The target is a GNAT family N-acetyltransferase protein, or possibly one domain of it, from an unclassified Caudoviricetes virus. The site is a helical surface bordered by loops, mixing aromatic and aliphatic side chains with lysines and acidic residues.

Target sequence: MKIAITKYANALFSPAWKHMPEAYVELFKNTDNHEGFRFPQDDNEFCFVATRHDDLTKVLGFLVAYDWRSVNTYISVAYTLPEFRKLGIHTALFNALKDDCLKRNIHTIHSSVHANNVEAVAAMEKQGRIFGSRNVRYDLLVGHEPTMVEVKDELKGYL

Starting minibinder, 81 residues: SEENEEELMEFIEKMAKALSKYFGVDEEEAYNFLIEQLEKGVNVDELIEAMKEFVGADEETDKLVEALMKFFFRFYKRLKQ

This is the structural model for those sequences.
């Protein structure tokens, strides 16, 4: 199957927008930590849409991102429709983002992944991405007892 | 326009299906609920609160409802132009 990848400067006007509910429902089903979810909210979010090469309305998958902190891009969501998975579509979308970012003098592409999402972690590693930092939290307002632990030296800078 | 109306109805169907899939609400009831809210002329905050009550959202799922209704309302506003 031949595919086309098209960039849209505003994800709201792309054919992918009508698939956002499905994508975020699946994301919520597949993770137990919903903190930090970023949804396309304004005109500064662009996207890449994978379609059949002969019909730009036949969405196979998409990747939504935005620029922040001058030379950084953040991926807010990447989704491949279930029937088109394992065809390399996610990789093709990421490569299109990477090529676009290089042309726009972006230095770093960022994203967040829950540590328990082993499939997404494996995909990011296959793309040659690295894990630069971790979001560490302590929930003060939930009803469970704190556990006293010895803090390892590698984590002392994050507390 | 007639094209915009068809696109809106399609999106309402997709949204109702997503809500049904995650929250277990009846798809047709979710579809009709969304139509009812638009007919009342609600703003996005009113839509969010009404939908949270409709699906029985809790602290964990409030973010999903907010996101879904913001997707919906932005698309609706686009089509009204």
């Amino acid at each position: 199957m031949k595919i086309a990848i098209t960039k849209y400067a505003n994800a709201l006007f792309s054919p992918a927008w009508k698939h956002m509910p499905e994508a975020y429902v699946e994301l919520f089903k597949n993770t137990d930590n919903h903190e930090g979810f970023r949804f396309p909210q304004d005109d500064n979010e662009f996207c890449f849409v994978a379609t059949r090469h002969d019909d730009l309305t036949k969405v196979l998958g998409f990747l939504v991102a935005y620029d922040w902190r001058s030379v950084n891009t953040y991926i807010s969501v990447a989704y491949t429709l279930p029937e088109f998975r394992k065809l390399g579509i996610h990789t093709a979308l990421f490569n299109a983002l990477k090529d676009d970012c290089l042309k726009r003098n972006i230095h770093t592409i960022h994203s967040s992944v829950h540590a328990n999402n082993v499939e997404a972690v494996a995909a990011m590693e296959k793309q040659g991405r690295i894990f630069g930092s971790r979001n560490v939290r302590y929930d003060l307002l939930v009803g469970h007892e704190p556990t006293m632990v010895e803090v390892k030296d590698e984590l002392k800078g994050y507390l | 326009s007639e094209e915009n109306e068809e696109e809106l109805m399609e999106f309402i169907e997709k949204m109702a299906k997503a809500l049904s899939k995650y929250f277990g609400v009846d798809e047709e009831e979710a579809y009709n609920f969304l139509i009812e809210q638009l007919e009342k002329g609600v703003n996005v905050d009113e839509l969010i609160e009404a939908m949270k009550e409709f699906v029985g959202a809790d602290e964990e799922t409030d973010k999903l409802v907010e996101a879904l209704m913001k997707f919906f309302f932005r698309f609706y506003k686009r089509l009204k132009q």

All structures here are computed, and every gain, loss or tie is an estimate from calculation, with nothing measured. The binder meets the site with helices 1 and 4. Each mutant is made from the working design, the best so far, and compared with it. All changes are in the binder.

Phe11Tyr and Ala67Gln against the target: predicted unfavorable. On helix 1, Tyr11 keeps the phenylalanine's contacts with target Trp17, Lys18 and Pro21. On helix 4, Gln67 adds a hydrogen bond to target Gln41, but binder Phe71 loses target Tyr24 and binder Arg74 loses target Asp42. The new bond may not repay the cost of taking polar groups out of water.

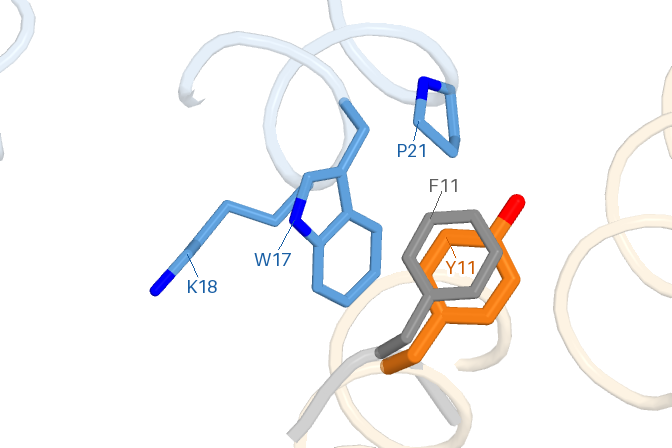
Phe11Tyr beside target Trp17, Lys18 and Pro21, with the old side chain gray, the new one orange and target residues blue. Dashes in these pictures mark polar contacts in a single prediction; the text follows the consensus of the predictions, so the two can differ.

If Glu10Met, Ala67Val, Arg74Leu and Phe75Val go ahead, the working design is expected to remain the better binder. Val67 reaches more of the target, including Tyr24 and Phe37. However, Met10 gives up the salt bridge to target Lys18, Val75 also loses that lysine, and Leu74 cannot make the arginine's hydrogen bond to the target Gln41 backbone. These losses plausibly outweigh the added packing.

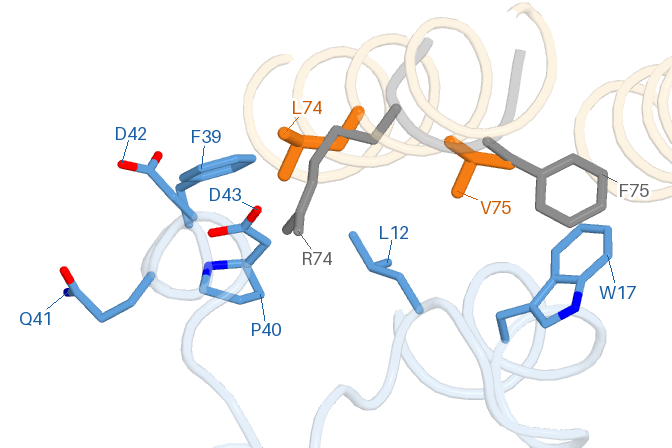
Arg74Leu and Phe75Val with target Trp17, Phe39, Gln41 and Asp42.

Carrying Phe11Gln and Arg74His, the modelled complex appears far less stable than the working design's. No reliable pose emerges, so only the old contacts can be read. Glutamine removes a ring from target Trp17 and Pro21, and histidine may be too short to reach the backbone of target Gln41.

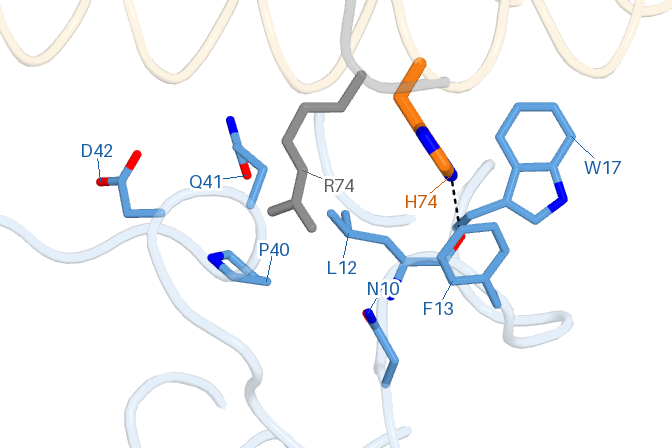
Arg74His with target Trp17, Pro40, Gln41 and Asp42.

Lys21Ala, Tyr22Gln, Arg74Glu and Arg78Gln against the target: predicted strongly unfavorable. The binder's placement becomes uncertain. Its Tyr22 had covered target Val25, Phe28 and Lys29, and both arginines had bonded to the target backbone. Glu74 would also put a negative charge near target Asp42, a likely source of repulsion.

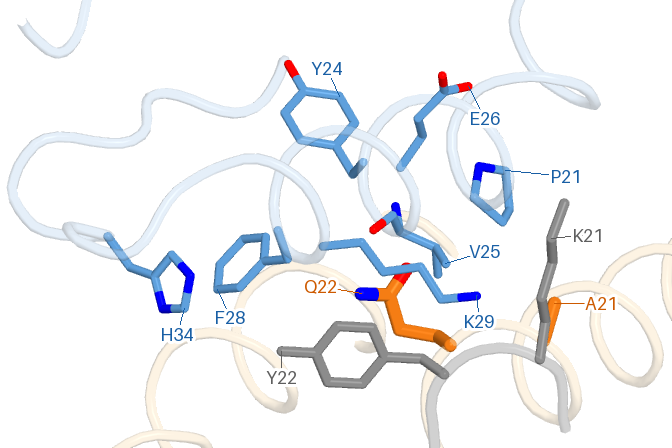
Tyr22Gln and Lys21Ala, laid onto the earlier pose, near target Val25, Phe28 and Lys29.

If Phe11Gln, Lys63Arg, Leu68Met and Arg78Met go ahead, the working design is predicted to be much the better binder. The model finds no convincing arrangement. The binder again lacks its Phe11 ring, and Met78 has no side-chain donor to replace the arginine's hydrogen bond to the backbone of target Leu12.

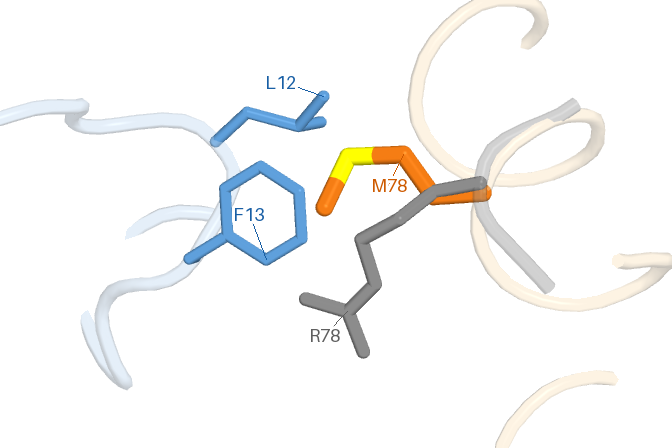
Arg78Met, laid onto the earlier pose, beside target Leu12 and Phe13.

With Phe11Tyr and Tyr22Trp, the computed complex looks much less stable. Both positions stay aromatic, yet the pose is unresolved. Tyr11 could be accommodated earlier, which suggests that tryptophan fits poorly against target Val25, Phe28 and Lys29, though the two changes may interact.

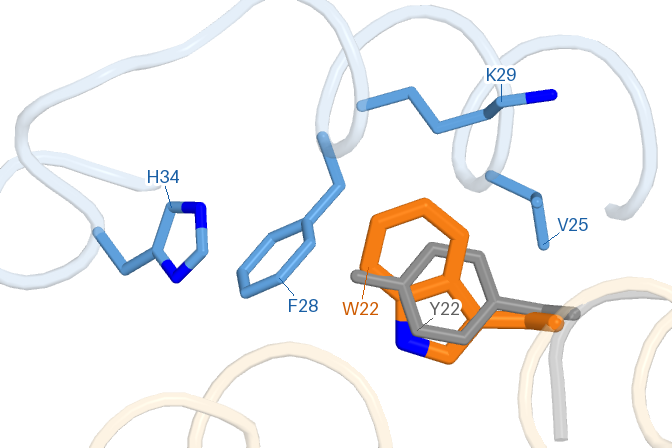
Tyr22Trp with target Val25, Phe28, Lys29 and His34.

Met15His, Tyr22Phe, Phe71His and Arg78His against the target: predicted highly unfavorable. There is no dependable pose to inspect. Histidines replace the binder's methionine on target Pro21, its ring among target Trp17, Met20 and Tyr24, and its arginine on target Phe13. So much reshaping leaves the cause open.

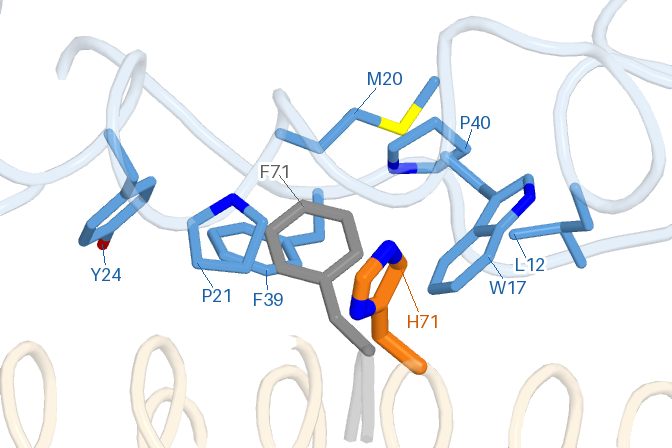
Phe71His among target Trp17, Met20, Tyr24 and Pro40.

If Phe11Val, Glu60Gln, Lys63Arg and Lys70Arg go ahead, the working design should stay ahead in predicted binding. Gln60, in a binder loop, gains a backbone hydrogen bond with target His34, and Arg70 reaches target Phe39. Val11, though, only grazes target Trp17 and leaves Lys18 and Pro21. Gains at the rim may not replace that central packing.

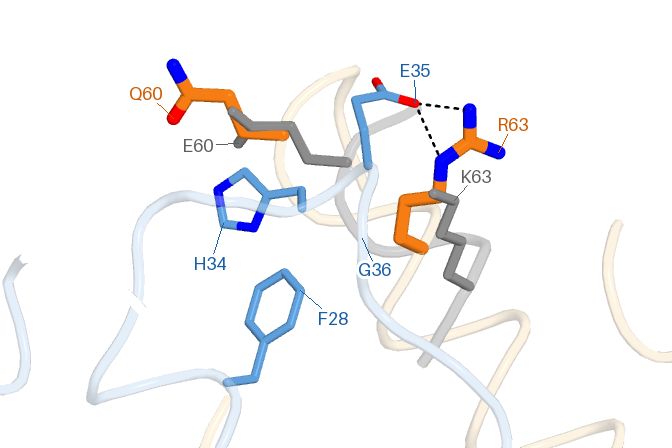
Lys63Arg and Glu60Gln near target Phe28, His34, Glu35 and Gly36.

Carrying Phe75Tyr and Arg78Leu, the complex is predicted to be less stable. Tyr75 keeps target Trp17 but loses Lys18, and binder Phe11 loses that lysine too. Leu78 rests on target Leu12, without the arginine's backbone hydrogen bond or its contact with target Phe13. This end of helix 4 seems less well anchored.

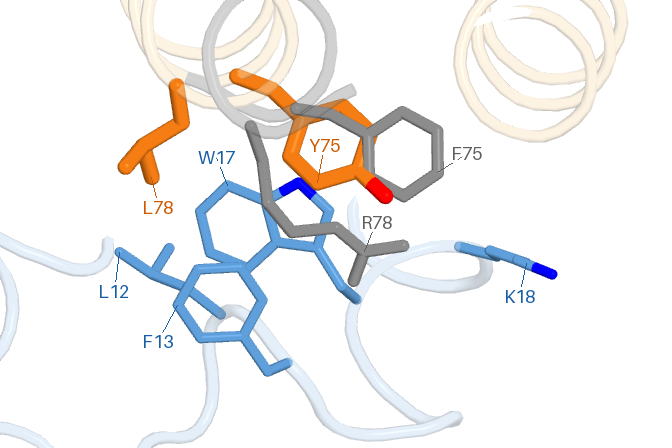
Phe75Tyr and Arg78Leu with target Leu12, Phe13, Trp17 and Lys18.

Glu7Ile, Ala67Leu, Leu68Arg and Phe75Leu against the target: predicted strongly unfavorable. The binder cannot be placed with confidence. Its Leu68 had sat against target Pro21, and arginine would bring a charge to that nonpolar contact, one possible cause among several.

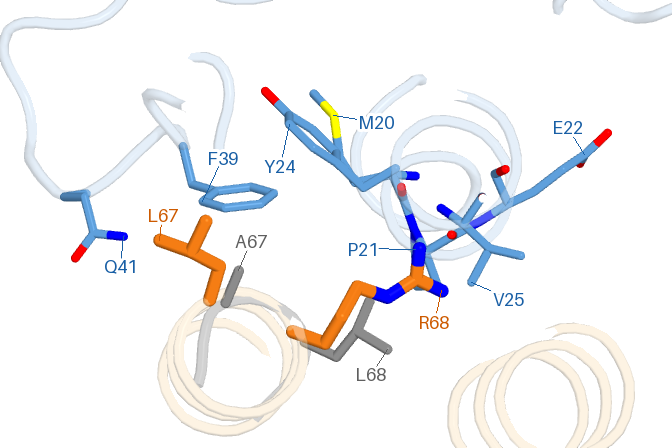
Leu68Arg and Ala67Leu, laid onto the earlier pose, near target Pro21, Tyr24 and Phe39.

If Glu39Asp and Ala67Ile go ahead, the working design is predicted to be outperformed as a binder. Binder position 39, on helix 2, makes no lasting target contact either way. Ala67 touched only target Phe39, whereas Ile67 also reaches target Tyr24, Phe28, Phe37 and Pro40. A branched hydrocarbon filling this aromatic hollow is the likelier explanation, though it is not tested alone. Both changes enter the working design.

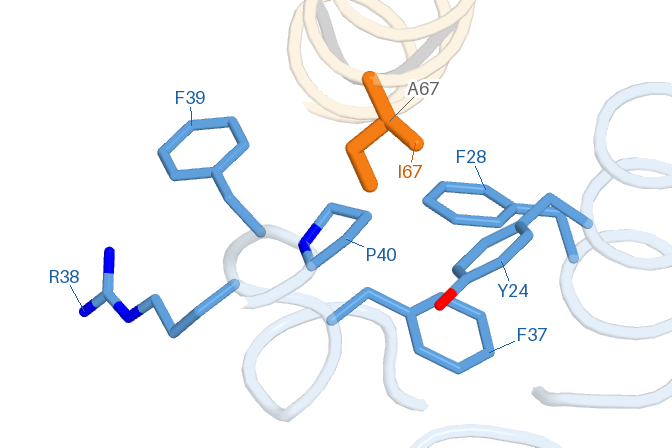
Ala67Ile among target Tyr24, Phe28, Phe37, Phe39 and Pro40.

Carrying Lys21Glu, Phe54Tyr, Glu59Pro and Phe71Gln, the modelled complex appears more stable than the working design's. Glu21 turns a like-charged neighbor of target Lys29 into a salt-bridge partner and lies against target Val25. Gln71 keeps the backbone hydrogen bond with target Trp17 and packs on Trp17, Met20 and Tyr24, although both it and binder Ile67 lose target Pro40.

Binder Arg74 now reaches target Leu12 and Asp43 and pairs with Glu45, perhaps given room by the slimmer glutamine. Tyr54 and Pro59 stay clear of the target. Better charge pairing is a plausible reason for the gain, and all four changes are carried forward.

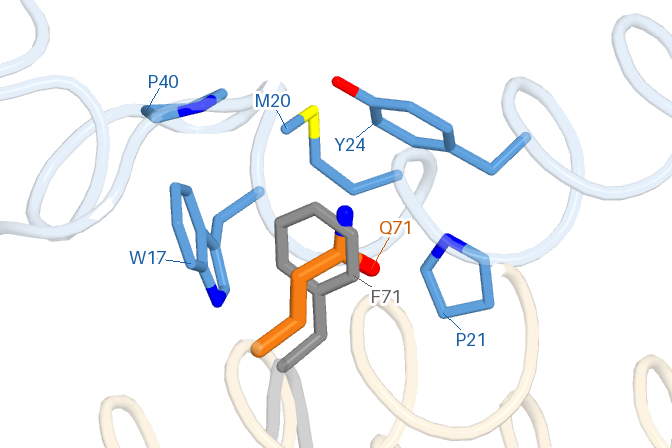
Phe71Gln with target Trp17, Met20, Tyr24 and Pro40.

Phe11Leu, Lys63Ser, Leu64Phe and Ile67Val against the target: predicted very unfavorable. No trustworthy pose results. Binder positions 63, 64 and 67 all lay against target Phe28, so shrinking two and enlarging the third probably spoils a shared fit, while position 11 loses its ring.

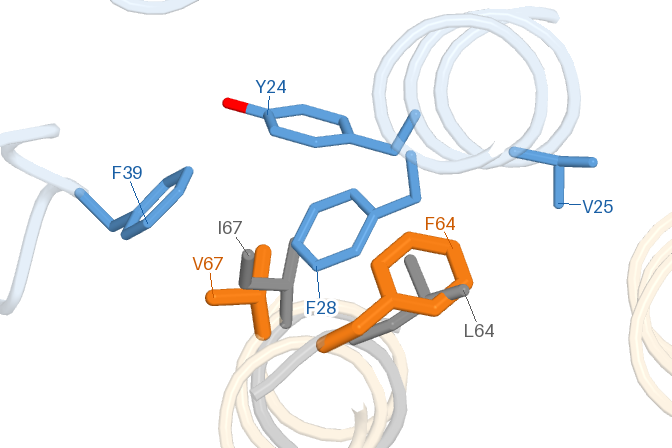
Ile67Val and Leu64Phe, laid onto the earlier pose, near target Tyr24, Phe28 and Phe39.

If Phe11Leu, Lys14Pro, Ile67Ala and Gln71Phe go ahead, the working design is expected to bind far better than the mutant. Leu11 retains only target Trp17, and Ala67 only target Phe39. Pro14 hardly reaches target Lys18 and may distort helix 1. Phe71 packs broadly, but the backbone hydrogen bond is gone, and binder Arg74 loses target Trp17 and Asp43.

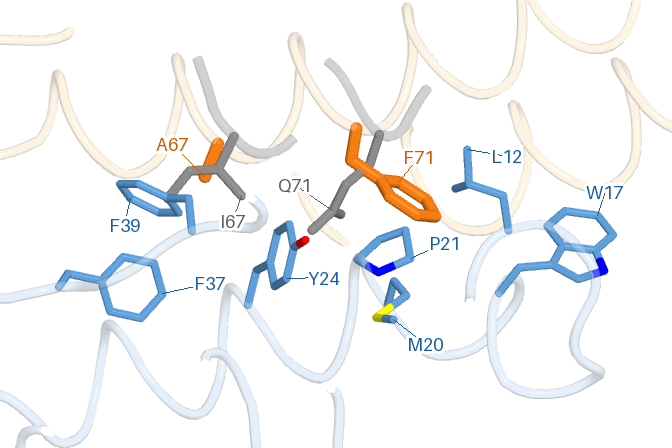
Gln71Phe and Ile67Ala with target Trp17, Met20, Tyr24 and Phe39.

With Lys63Leu and Glu66Lys, the predicted complex appears far less stable. Its geometry is uncertain. Binder Lys63 had laid its long chain against target Phe28 and Phe39, which leucine may not span. Binder Glu66 had no persistent target contact, so any effect of reversing its charge is unexplained.

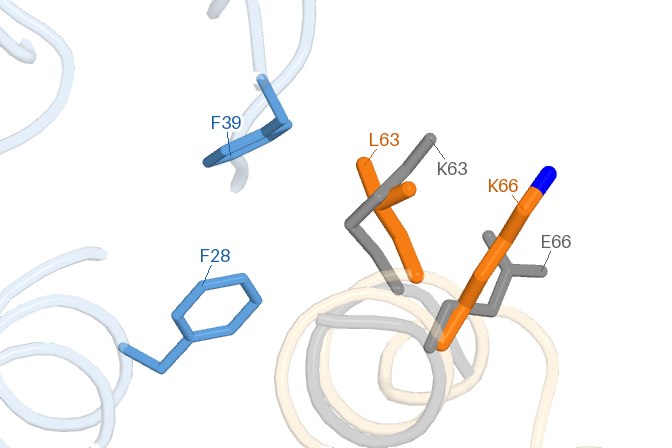
Lys63Leu and Glu66Lys, laid onto the earlier pose, near target Phe28 and Phe39.

Asp39Glu, Ile67Ala, Gln71Tyr and Phe75Leu against the target: predicted strongly unfavorable. Ala67 withdraws from target Tyr24 and Phe28, and binder Lys63 loses both its aromatic partners. Tyr71 bonds to the target Trp17 backbone but leaves Tyr24, while Leu75 loses target Leu12. Packing thins along helix 4, which probably accounts for the drop.

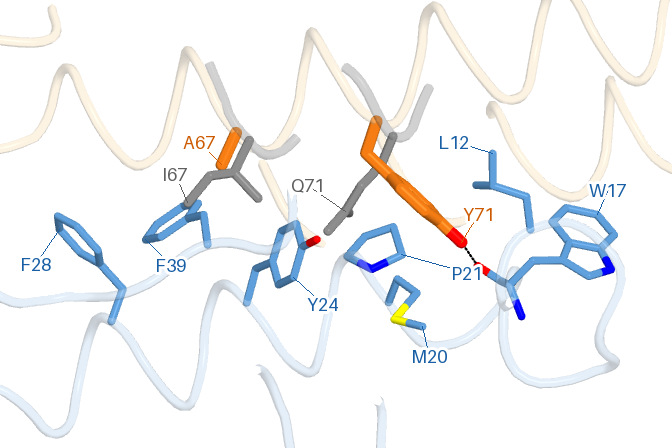
Gln71Tyr and Ile67Ala with target Trp17, Tyr24, Phe28 and Phe39.

If Glu66Lys and Phe75Leu go ahead, the working design remains the better binder by a wide predicted margin. Lys66 stays off the target, and Leu75 holds target Trp17 but not Leu12. Binder Gln71 loses its backbone hydrogen bond, Arg74 loses target Asp43, and Arg78 no longer packs on target Leu12. The ring may have helped position its neighbors.

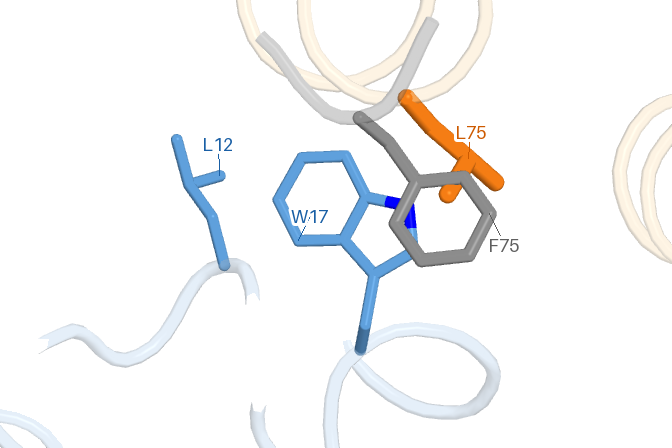
Phe75Leu beside target Leu12 and Trp17.

Carrying Lys63Leu and Phe75Leu, the computed complex appears much less stable. Leu63 keeps target Phe28 but loses Phe39, and Leu75 again misses target Leu12. Binder Lys70 gains a hydrogen bond to target Gln41, while binder Gln71 loses its bond with target Trp17. Every pairing of Lys63Leu, Glu66Lys and Phe75Leu fares badly, so no single one explains all three results.

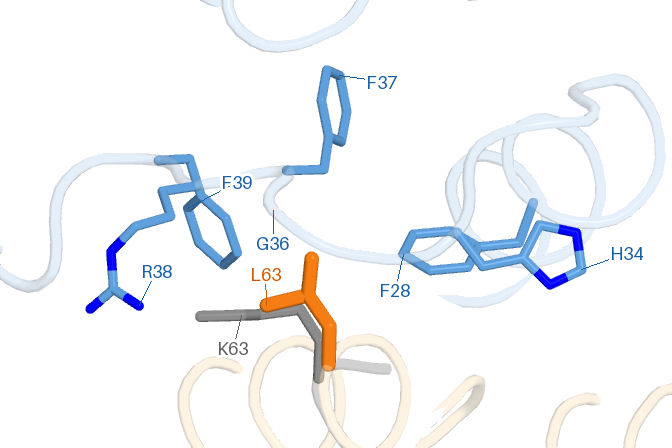
Lys63Leu near target Phe28, Phe37 and Phe39.

Phe11Pro, Glu21Trp, Leu68Ile and Arg74Lys against the target: predicted highly unfavorable. The model settles on no clear pose. Proline removes a ring and may bend helix 1, and tryptophan cannot form the salt bridge with target Lys29. Lys74 keeps its charge but lacks the flat guanidinium group that may help arginine span target Trp17 and Glu45.

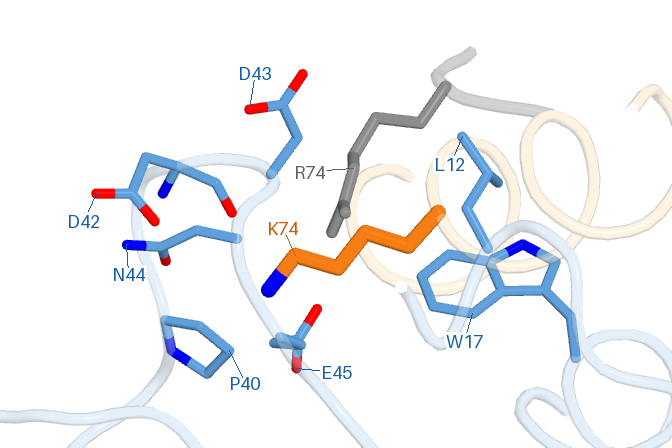
Arg74Lys, laid onto the earlier pose, near target Leu12, Trp17, Asp43 and Glu45.

The best design overall carries Lys21Glu, Glu39Asp, Phe54Tyr, Glu59Pro, Ala67Ile and Phe71Gln. It is predicted to bind far better than the start, with a confidently modelled interface.

Final sequence: SEENEEELMEFIEKMAKALSEYFGVDEEEAYNFLIEQLDKGVNVDELIEAMKEYVGADPETDKLVEILMKQFFRFYKRLKQ

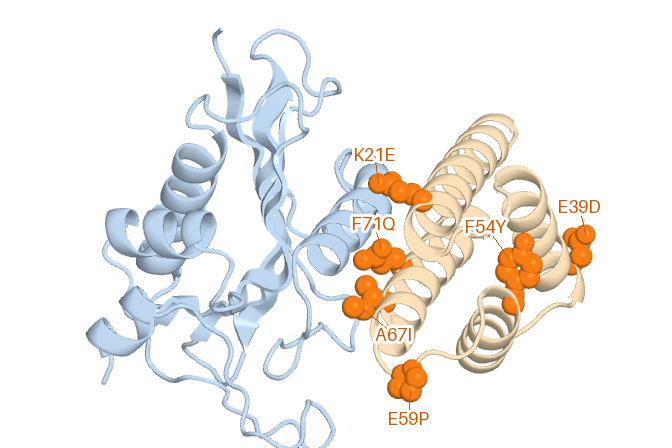
The whole final complex, with the target pale blue, the binder pale orange and side chains that differ from the start as orange spheres.

Since changes always come in groups, each position's preference is an inference. The predictions favor close nonpolar packing from both helices: binder Phe11 and Phe75 on target Trp17, Met15, Ala18 and Leu68 around target Pro21, and Tyr22 across target Val25, Phe28 and Lys29. Binder Ile67, supported by Leu64 and the long chain of Lys63, fills the space among target Tyr24, Phe28 and Phe39. At binder position 71, glutamine serves without a ring.

Around this core, the predictions favor complementary polar groups: binder Glu10 for target Lys18, Glu21 for target Lys29, Arg74 for target Glu45, and Arg78 for the target Leu12 backbone. They disfavor designs that replace binder Phe11, Tyr22 or Phe75, even with similar residues, shrink Ile67, give up either arginine, or put charge or proline into the packed helical faces.